Substitutions in a nanobody against an ASCH domain-containing protein

The target is an ASCH domain-containing protein from Eubacteriales.

Target sequence: MITKDNFIETTMKRLKKLEEGQCIIIKTYKKDRSLTIERLKDEQVNVYEEGFENKVYKDIKENELKKLLKMLGRIEFPRSHSLWLQVTNQKEN

Starting nanobody, numbered sequentially along the chain: QVQLVESGGGLVQAGGSLRLSCAASGFTDSRISMYWYRQAPGKEREWVAAIFSGGNRTEYADSVKGRFTISRDNAKNTVYLQMNSLKPEDTAVYYCYVHSSGPYWGQGTQVTVSA

Predicted starting complex, target first:
């Protein structure tokens, strides 16, 4: 479990350790909304928004990701206090 | 038990079409967000298409937009990928996948597009 207040910082730290194809999945406590950050080549990510809005943000540069996560956190996690954070491999369940 | 089972892969000539299926079972909601990914030889997997929960809203990678269509049969809990105007560079193993209700991967289905 992580907090709403630190999820962006935690995500940015974990992202530096991800290999291409790995994802960070951030879910609400009830697991009904999520943001997924997938590591790509060239310090880019895809961001998958599932919740009040549903959208894919393609080829986001890592240095622009913090701003995007601030916006998406306000949209998808407006009343959240605790969030789940999970790191995945490319082909593992 | 959650399962994702892909089918419909095969060998096809460039310019041809295939339709892939992903049958989902074991989820508490029958209309979950579903994704197609693919992995070509020697490359990392890449996202191809998405269909979102609560409707038929879809998104596509730029490389397939206009050629591929993702859809869902609400009665069968099955997601499809219609692949038209296939190119040799579409050759890959195609996987269905779930992010927020997962992570869960299917076993994959091979698509081979010959020149």
């Amino acid at each position: 479990m992580i907090t709403k207040d630190n999820f962006i910082e935690t995500t940015m730290k974990r992202l530096k350790k991800l290999e291409e194809g790995q994802c960070i999945i951030i879910k609400t406590y009830k697991k009904d909304r999520s943001l997924t950050i997938e590591r790509l080549k060239d310090e880019q990510v895809n961001v998958y928004e599932e919740g009040f809005e549903n959208k894919v943000y393609k080829d986001i540069k890592e240095n622009e990701l913090k701003k995007l996560l601030k916006m998406l956190g306000r949209i998808e996690f407006p009343r959240s206090h605790s969030l789940w954070l999970q790191v995945t491999n490319q082909k593992e369940n | 038990q959650v399962q994702l089972v892909e089918s419909g892969g095969g060998l096809v000539q460039a310019g041809g079409s295939l339709r892939l299926s992903c049958a989902a079972s074991g989820f508490t909601d029958s209309r979950i967000s579903m994704y197609w990914y693919r992995q070509a030889p020697g490359k990392e997997r890449e996202w191809v298409a998405a269909i979102f929960s609560g409707g038929n809203r879809t998104e596509y990678a730029d490389s397939v937009k206009g050629r591929f269509t993702i859809s869902r049969d609400n009665a069968k809990n099955t997601v499809y990928l219609q692949m038209n105007s296939l190119k040799p560079e579409d050759t890959a193993v195609y996987y269905c996948y779930v992010h927020s209700s997962g992570p869960y991967w299917g076993q994959g289905t091979q698509v081979t597009v010959s020149a």

All structures and binding changes described here are computed predictions, not measurements.

The substitution p.Ser101Asn in the binder's CDR3 is predicted to strongly disfavor binding. Ser101 has no steady contact with the target, yet the asparagine variant cannot be placed reliably. The contacts do not explain this, although a change in loop shape is possible. The starting design remains the baseline, the best design so far.

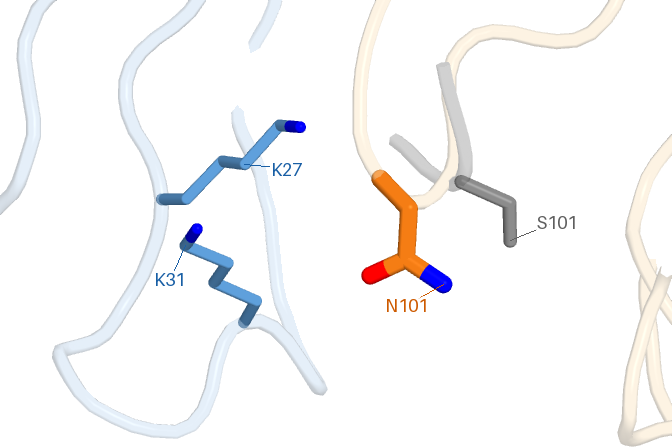
Position 101 with p.Ser101Asn overlaid on the baseline pose near target Lys27 and Lys31, with the old side chain gray, the new one orange and target residues blue. Each close-up shows one of several predicted models, with close polar atoms joined by dashes; the text follows the consensus of the predictions, so the two can differ.

Under p.Tyr35Gly, p.Phe52Ala and p.Ser53Ala, predicted binding is severely impaired. Tyr35 in CDR1 packs against target Tyr48 and Glu50 and hydrogen-bonds to Glu50. In CDR2, Phe52 lies against target Glu50, Asn54 and Lys55, while Ser53 only grazes Asn54. Removing two aromatic rings plausibly hollows out the interface, and no dependable pose remains.

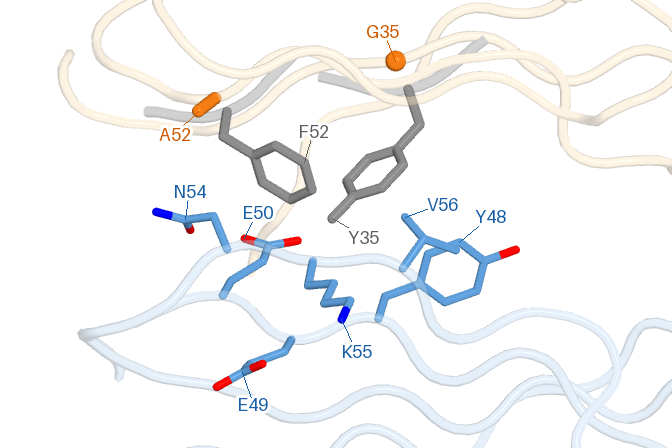
Substitutions p.Phe52Ala and p.Tyr35Gly overlaid on the baseline pose, with target Tyr48, Glu50 and Asn54.

Versus the baseline, the variant with p.Asn56Gly and p.Gly102Asn is expected to bind much more weakly. Asn56 in CDR2 has no lasting target contact, but Gly102 in CDR3 hydrogen-bonds through its backbone to target Lys27. Glycine allows backbone shapes that are harder for other residues, so replacing it may contribute to the uncertain pose.

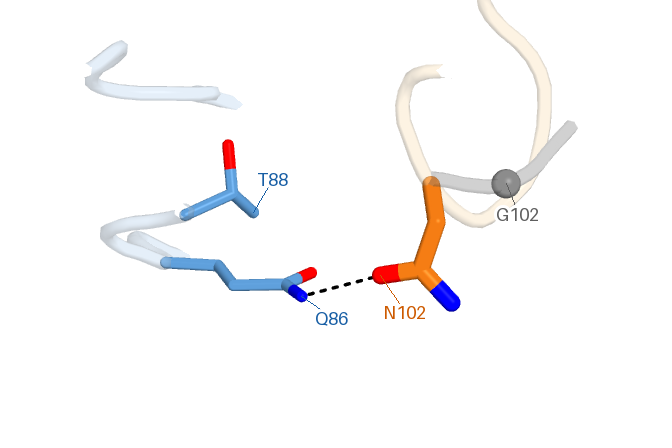
Substitution p.Gly102Asn with target Gln86 and Thr88.

Together, p.Phe52Gln and p.Ser100Leu strongly disfavor modelled binding, leaving no convincing pose. Glutamine lacks the flat face that Phe52 presents to the target. In CDR3, Ser100 hydrogen-bonds to target Glu50 and, through its backbone, to Lys27, and leucine may be too greasy for these charged neighbors. Either substitution could be responsible.

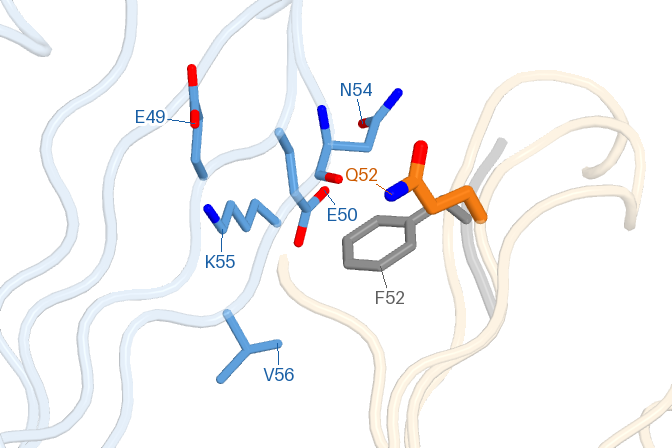
Substitution p.Phe52Gln overlaid on the baseline pose, with target Glu50, Asn54 and Lys55.

Computed binding under p.Arg57His and p.Ser100Tyr is greatly impaired. Arg57 in CDR2 rests against target Asn54 and hydrogen-bonds to its backbone. Histidine has a shorter reach, while tyrosine puts a large ring where Ser100 meets target Lys27 and Glu50. The variant has no settled pose, and the two effects cannot be separated.

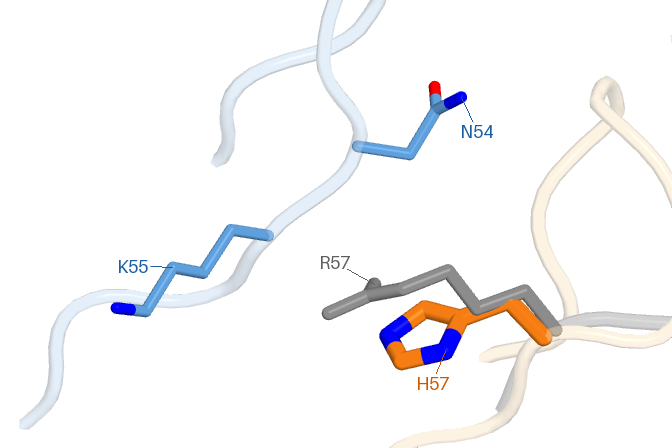
Substitution p.Arg57His overlaid on the baseline pose, with target Asn54 and Lys55.

The variant with p.Phe52Tyr and p.Ser100Leu is predicted to be a far weaker binder than the baseline. Tyrosine keeps the ring that covers target Glu50, Asn54 and Lys55, adding only a hydroxyl, yet the pose is unreliable. Because leucine is again present at position 100, this says little about tyrosine alone.

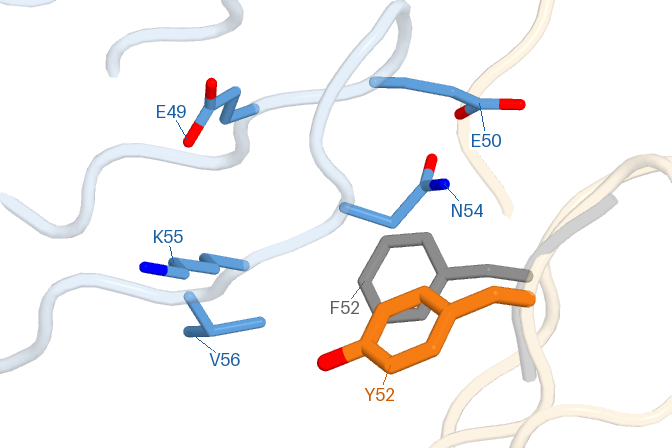
Substitution p.Phe52Tyr with target Glu50, Asn54 and Lys55.

The CDR1 pair p.Ser33Asp and p.Tyr35Arg is predicted to weigh heavily against binding. Both original residues touch target Glu50. Aspartate may be repelled by that carboxylate, and arginine, though opposite in charge, may not reproduce the ring's packing against target Tyr48. No trustworthy pose emerges.

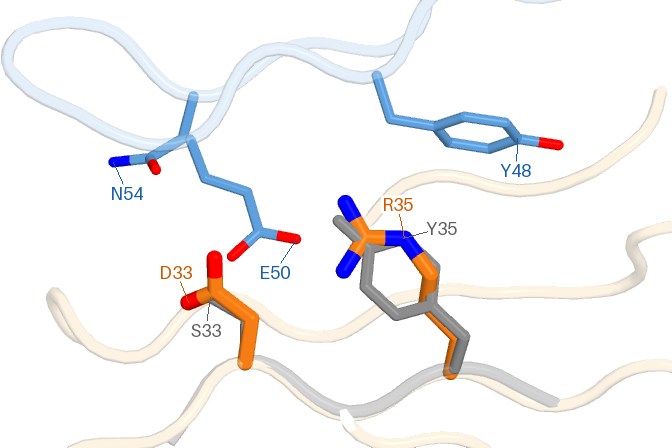
Substitutions p.Tyr35Arg and p.Ser33Asp overlaid on the baseline pose, with target Tyr48 and Glu50.

With p.Ser53Gly and p.Gly102Ala, expected binding is sharply impaired. Ser53 has only a marginal contact with target Asn54 to lose, whereas Gly102 makes the backbone bond to Lys27. Both substitutions alter loop flexibility, which might explain the unresolved pose.

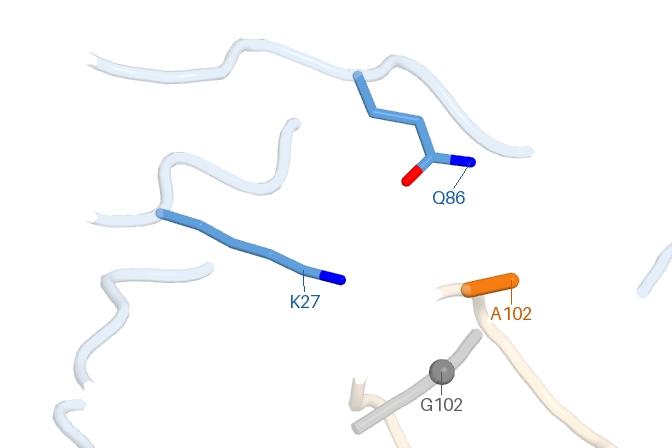
Substitution p.Gly102Ala overlaid on the baseline pose, with target Lys27 and Gln86.

Against the baseline, the variant with p.Arg57Thr, p.Ser100Tyr and p.Pro103Leu is modelled as much the weaker binder. Pro103 in CDR3 sits on target strand residues Ile25, Gln86 and Thr88, and leucine is bulkier and less rigid. Threonine shortens the side chain facing target Asn54, and position 100 again carries a ring. With no credible pose, the cause stays open.

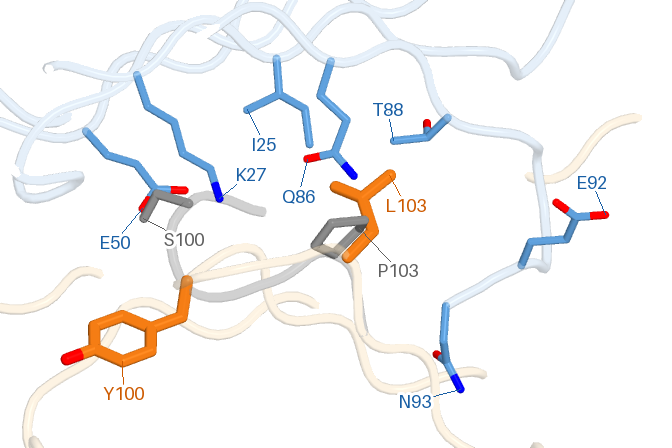
Substitutions p.Pro103Leu and p.Ser100Tyr overlaid on the baseline pose, with target Ile25, Lys27, Glu50, Gln86 and Thr88.

Combining p.Tyr35Thr, p.Tyr97Ser and p.Ser100Met strongly disfavors predicted binding, and the pose is uncertain. Tyr97 in CDR3 only brushes target Ile25. The likelier costs are threonine's inability to span target Tyr48 and Glu50 as Tyr35 does, and another nonpolar side chain at position 100.

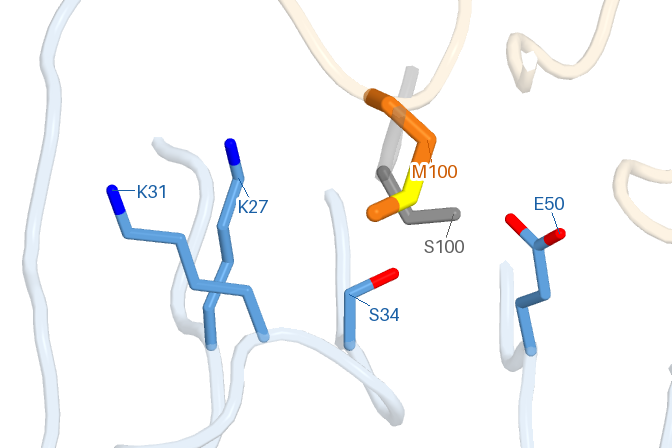
Substitution p.Ser100Met with target Lys27, Lys31, Ser34 and Glu50.

Modelled binding under p.Ser53Ala and p.Ser100Leu is severely impaired, again without a reliable pose. Phe52 is intact this time, and Ser53 contributes little contact. Suspicion therefore falls on leucine near target Lys27 and Glu50, although it is not tested alone.

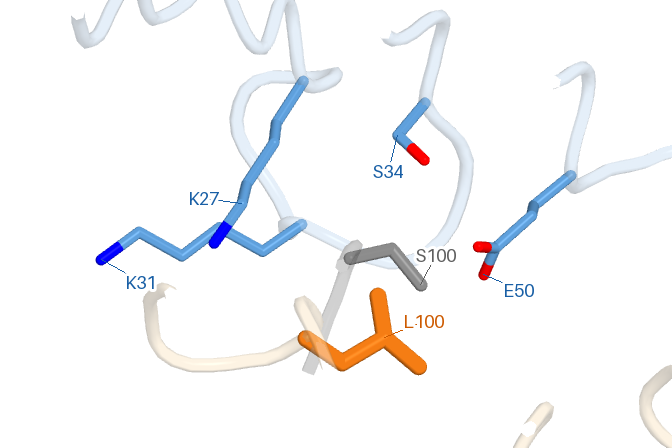
Substitution p.Ser100Leu overlaid on the baseline pose, with target Lys27, Lys31 and Glu50.

Versus the baseline, the variant with p.Ser53Lys and p.Arg57Pro is predicted to be the stronger binder. Lys53 only grazes target Asn54, as serine does. Pro57 gives up arginine's hydrogen bond and most of its contact with Asn54, and binder Ser100 loses its bond to target Glu50, so neither bond appears essential. These contacts do not explain the gain, though proline may stiffen CDR2 usefully. Both substitutions enter the baseline.

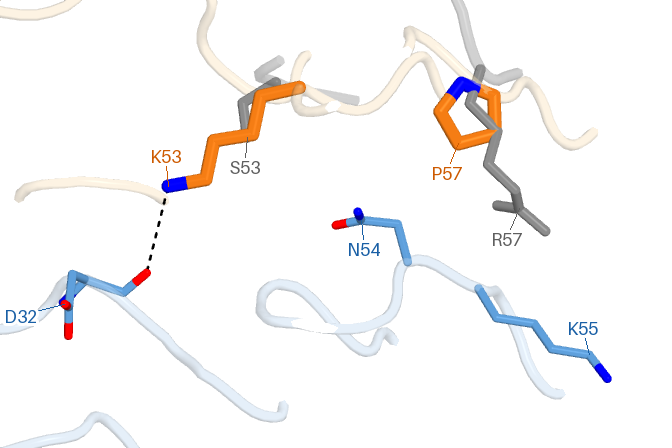
Substitutions p.Arg57Pro and p.Ser53Lys with target Asp32, Asn54 and Lys55.

On its own, p.Phe52Ile in CDR2 strongly disfavors computed binding. In the new baseline, Phe52 covers target Glu50, Asn54, Lys55 and Val56, whereas the isoleucine variant has no dependable pose. Isoleucine is also hydrophobic, but branched, which suggests that this patch needs the shape of the phenyl ring.

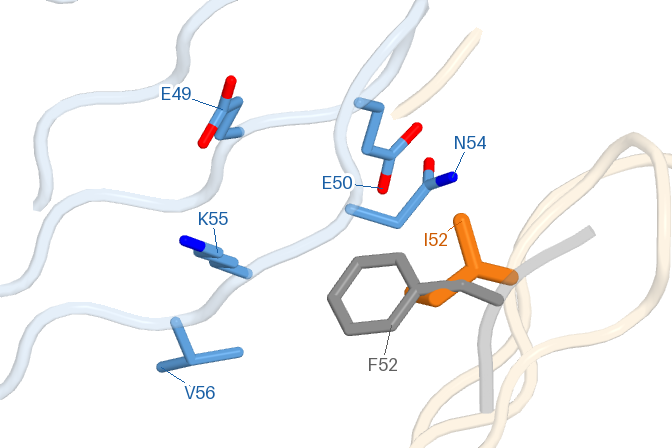
Substitution p.Phe52Ile with target Glu50, Asn54, Lys55 and Val56.

Predicted binding under p.Tyr35Phe, p.Phe52Tyr and p.Tyr97Leu is greatly impaired, and the pose is unresolved. Position 35 loses the hydroxyl that can bond to target Glu50, position 52 gains one in a closely packed spot, and position 97 loses a ring that skims target Ile25 and Thr88. Aromatic residues may not be interchangeable here, but no one substitution is isolated.

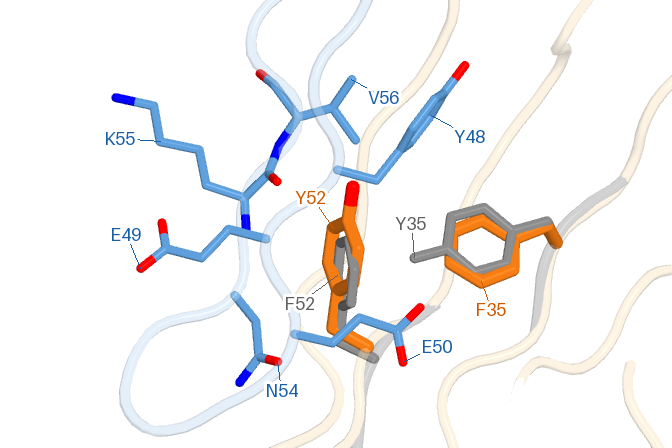
Substitutions p.Phe52Tyr and p.Tyr35Phe overlaid on the baseline pose, with target Tyr48, Glu50 and Asn54.

The variant with p.Ile32Gln, p.Ala50Val and p.Pro103Val is expected to bind more strongly than the baseline. Position 32 in CDR1 still has no steady contact, and position 50 in CDR2 still just reaches target Val56. Val103 keeps proline's packing on target Thr88 but not on Ile25 or Gln86.

Elsewhere, binder Ser33 and His99 gain hydrogen bonds to target Glu50 and Lys27, respectively, and Pro57 settles against Asn54. Binder Ser33 and Tyr35 lose their packing on Glu50, and Tyr37 its bond to target Tyr48. The benefit may come from this readjustment, with no single substitution clearly responsible. All three are carried forward.

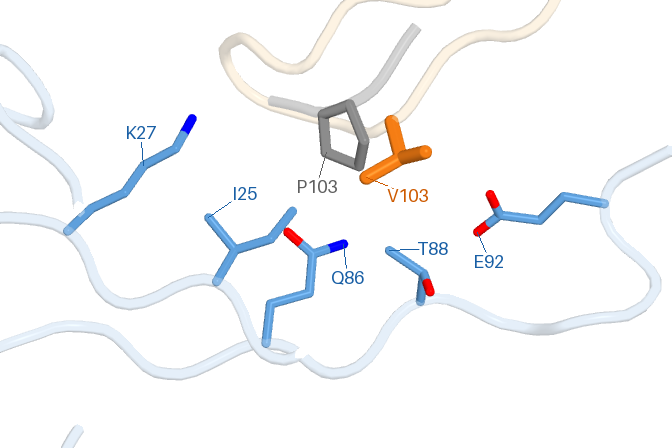
Substitution p.Pro103Val with target Ile25, Gln86 and Thr88.

The CDR3 set p.Tyr97Lys, p.His99Tyr and p.Val103Ala is predicted to strongly disfavor binding. Lys97 forms a salt bridge with target Glu38, and Ala103 trades packing on Thr88 for a backbone bond to Lys91. Tyr99 lies against target Cys23, Ile25 and Thr36 but lacks histidine's hydrogen bonds to Lys27 and Glu50. The pose shifts, separating binder Tyr35 from its bond to Glu50 and Phe52 from target Val56. The new contacts apparently cannot make up for the lost ones, and the baseline stands.

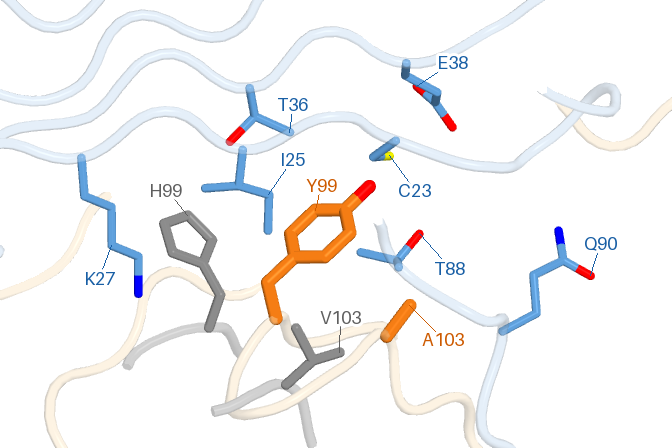
Substitutions p.His99Tyr and p.Val103Ala with target Cys23, Ile25, Lys27, Thr36 and Thr88.

Under p.Ser100Glu, predicted binding is improved. Glu100 keeps the backbone bond to target Lys27. Unlike leucine, methionine or tyrosine, it brings a negative charge that may suit nearby target Lys27 and Lys31, though no salt bridge is seen. In the binder's framework, Tyr37 and Arg45 gain hydrogen bonds to target Gln90, and Glu44 packs against Lys91. Meanwhile, binder Pro57 loses its packing on Asn54, and His99 loses some contact with Lys27. The substitution joins the baseline.

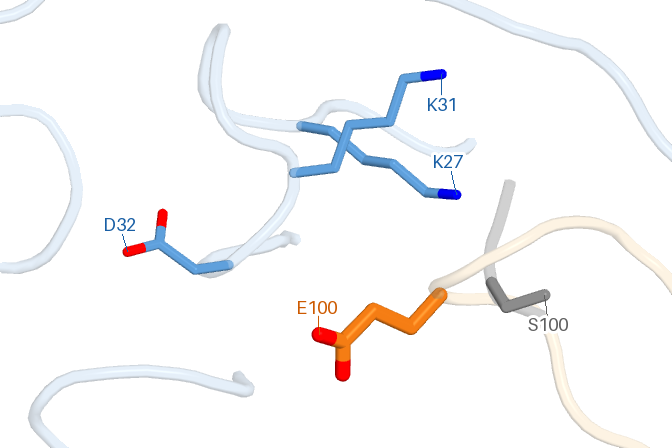
Substitution p.Ser100Glu with target Lys27, Lys31 and Asp32.

The best design overall carries p.Ile32Gln, p.Ala50Val, p.Ser53Lys, p.Arg57Pro, p.Ser100Glu and p.Pro103Val. It is predicted to bind far better than the starting nanobody, with a confidently modelled interface.

Final sequence: QVQLVESGGGLVQAGGSLRLSCAASGFTDSRQSMYWYRQAPGKEREWVAVIFKGGNPTEYADSVKGRFTISRDNAKNTVYLQMNSLKPEDTAVYYCYVHESGVYWGQGTQVTVSA

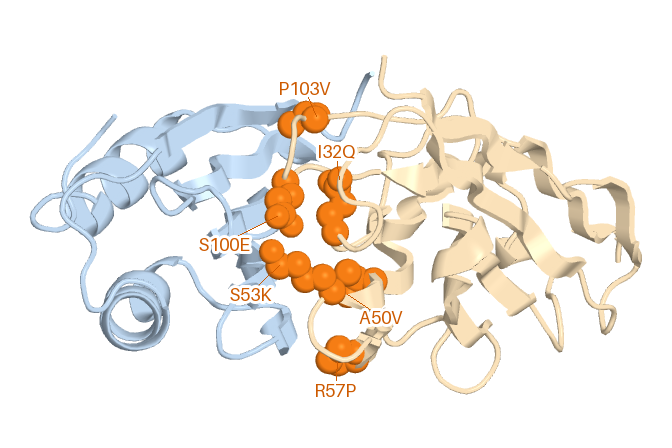
The final complex, with the target pale blue, the binder pale orange and the side chains that differ from the start as orange spheres.

The predictions favor a binder that covers the target's strands around Tyr48, Glu50 and Asn54 to Val56 with aromatic rings, specifically tyrosine at position 35 and phenylalanine at 52. They also favor hydrogen-bonding side chains around target Glu50, supplied by binder Ser33, Tyr35 and His99. In CDR3, the backbone of residues 99 and 100 holds target Lys27, and glutamate is preferred at 100. Lys53, which bonds to the backbone of target Asp32 in the final model, and Pro57 are supported only as a pair, and Gln32, Val50 and Val103 only as a trio.

The binder's framework carries much of the remaining interface, though no variant tests it. Trp47 packs against target Tyr48, Val56 and Lys58, Asp62 forms a salt bridge with Lys58, Tyr37 bonds to Glu38, and Arg45 and Trp105 meet the stretch from Gln90 to Asn93.

The predictions argue most directly against isoleucine at binder position 52 and asparagine at 101. On the less certain evidence of combined substitutions, they also disfavor replacing Tyr35, His99 or Gly102, and placing a bulky, largely nonpolar side chain at position 100.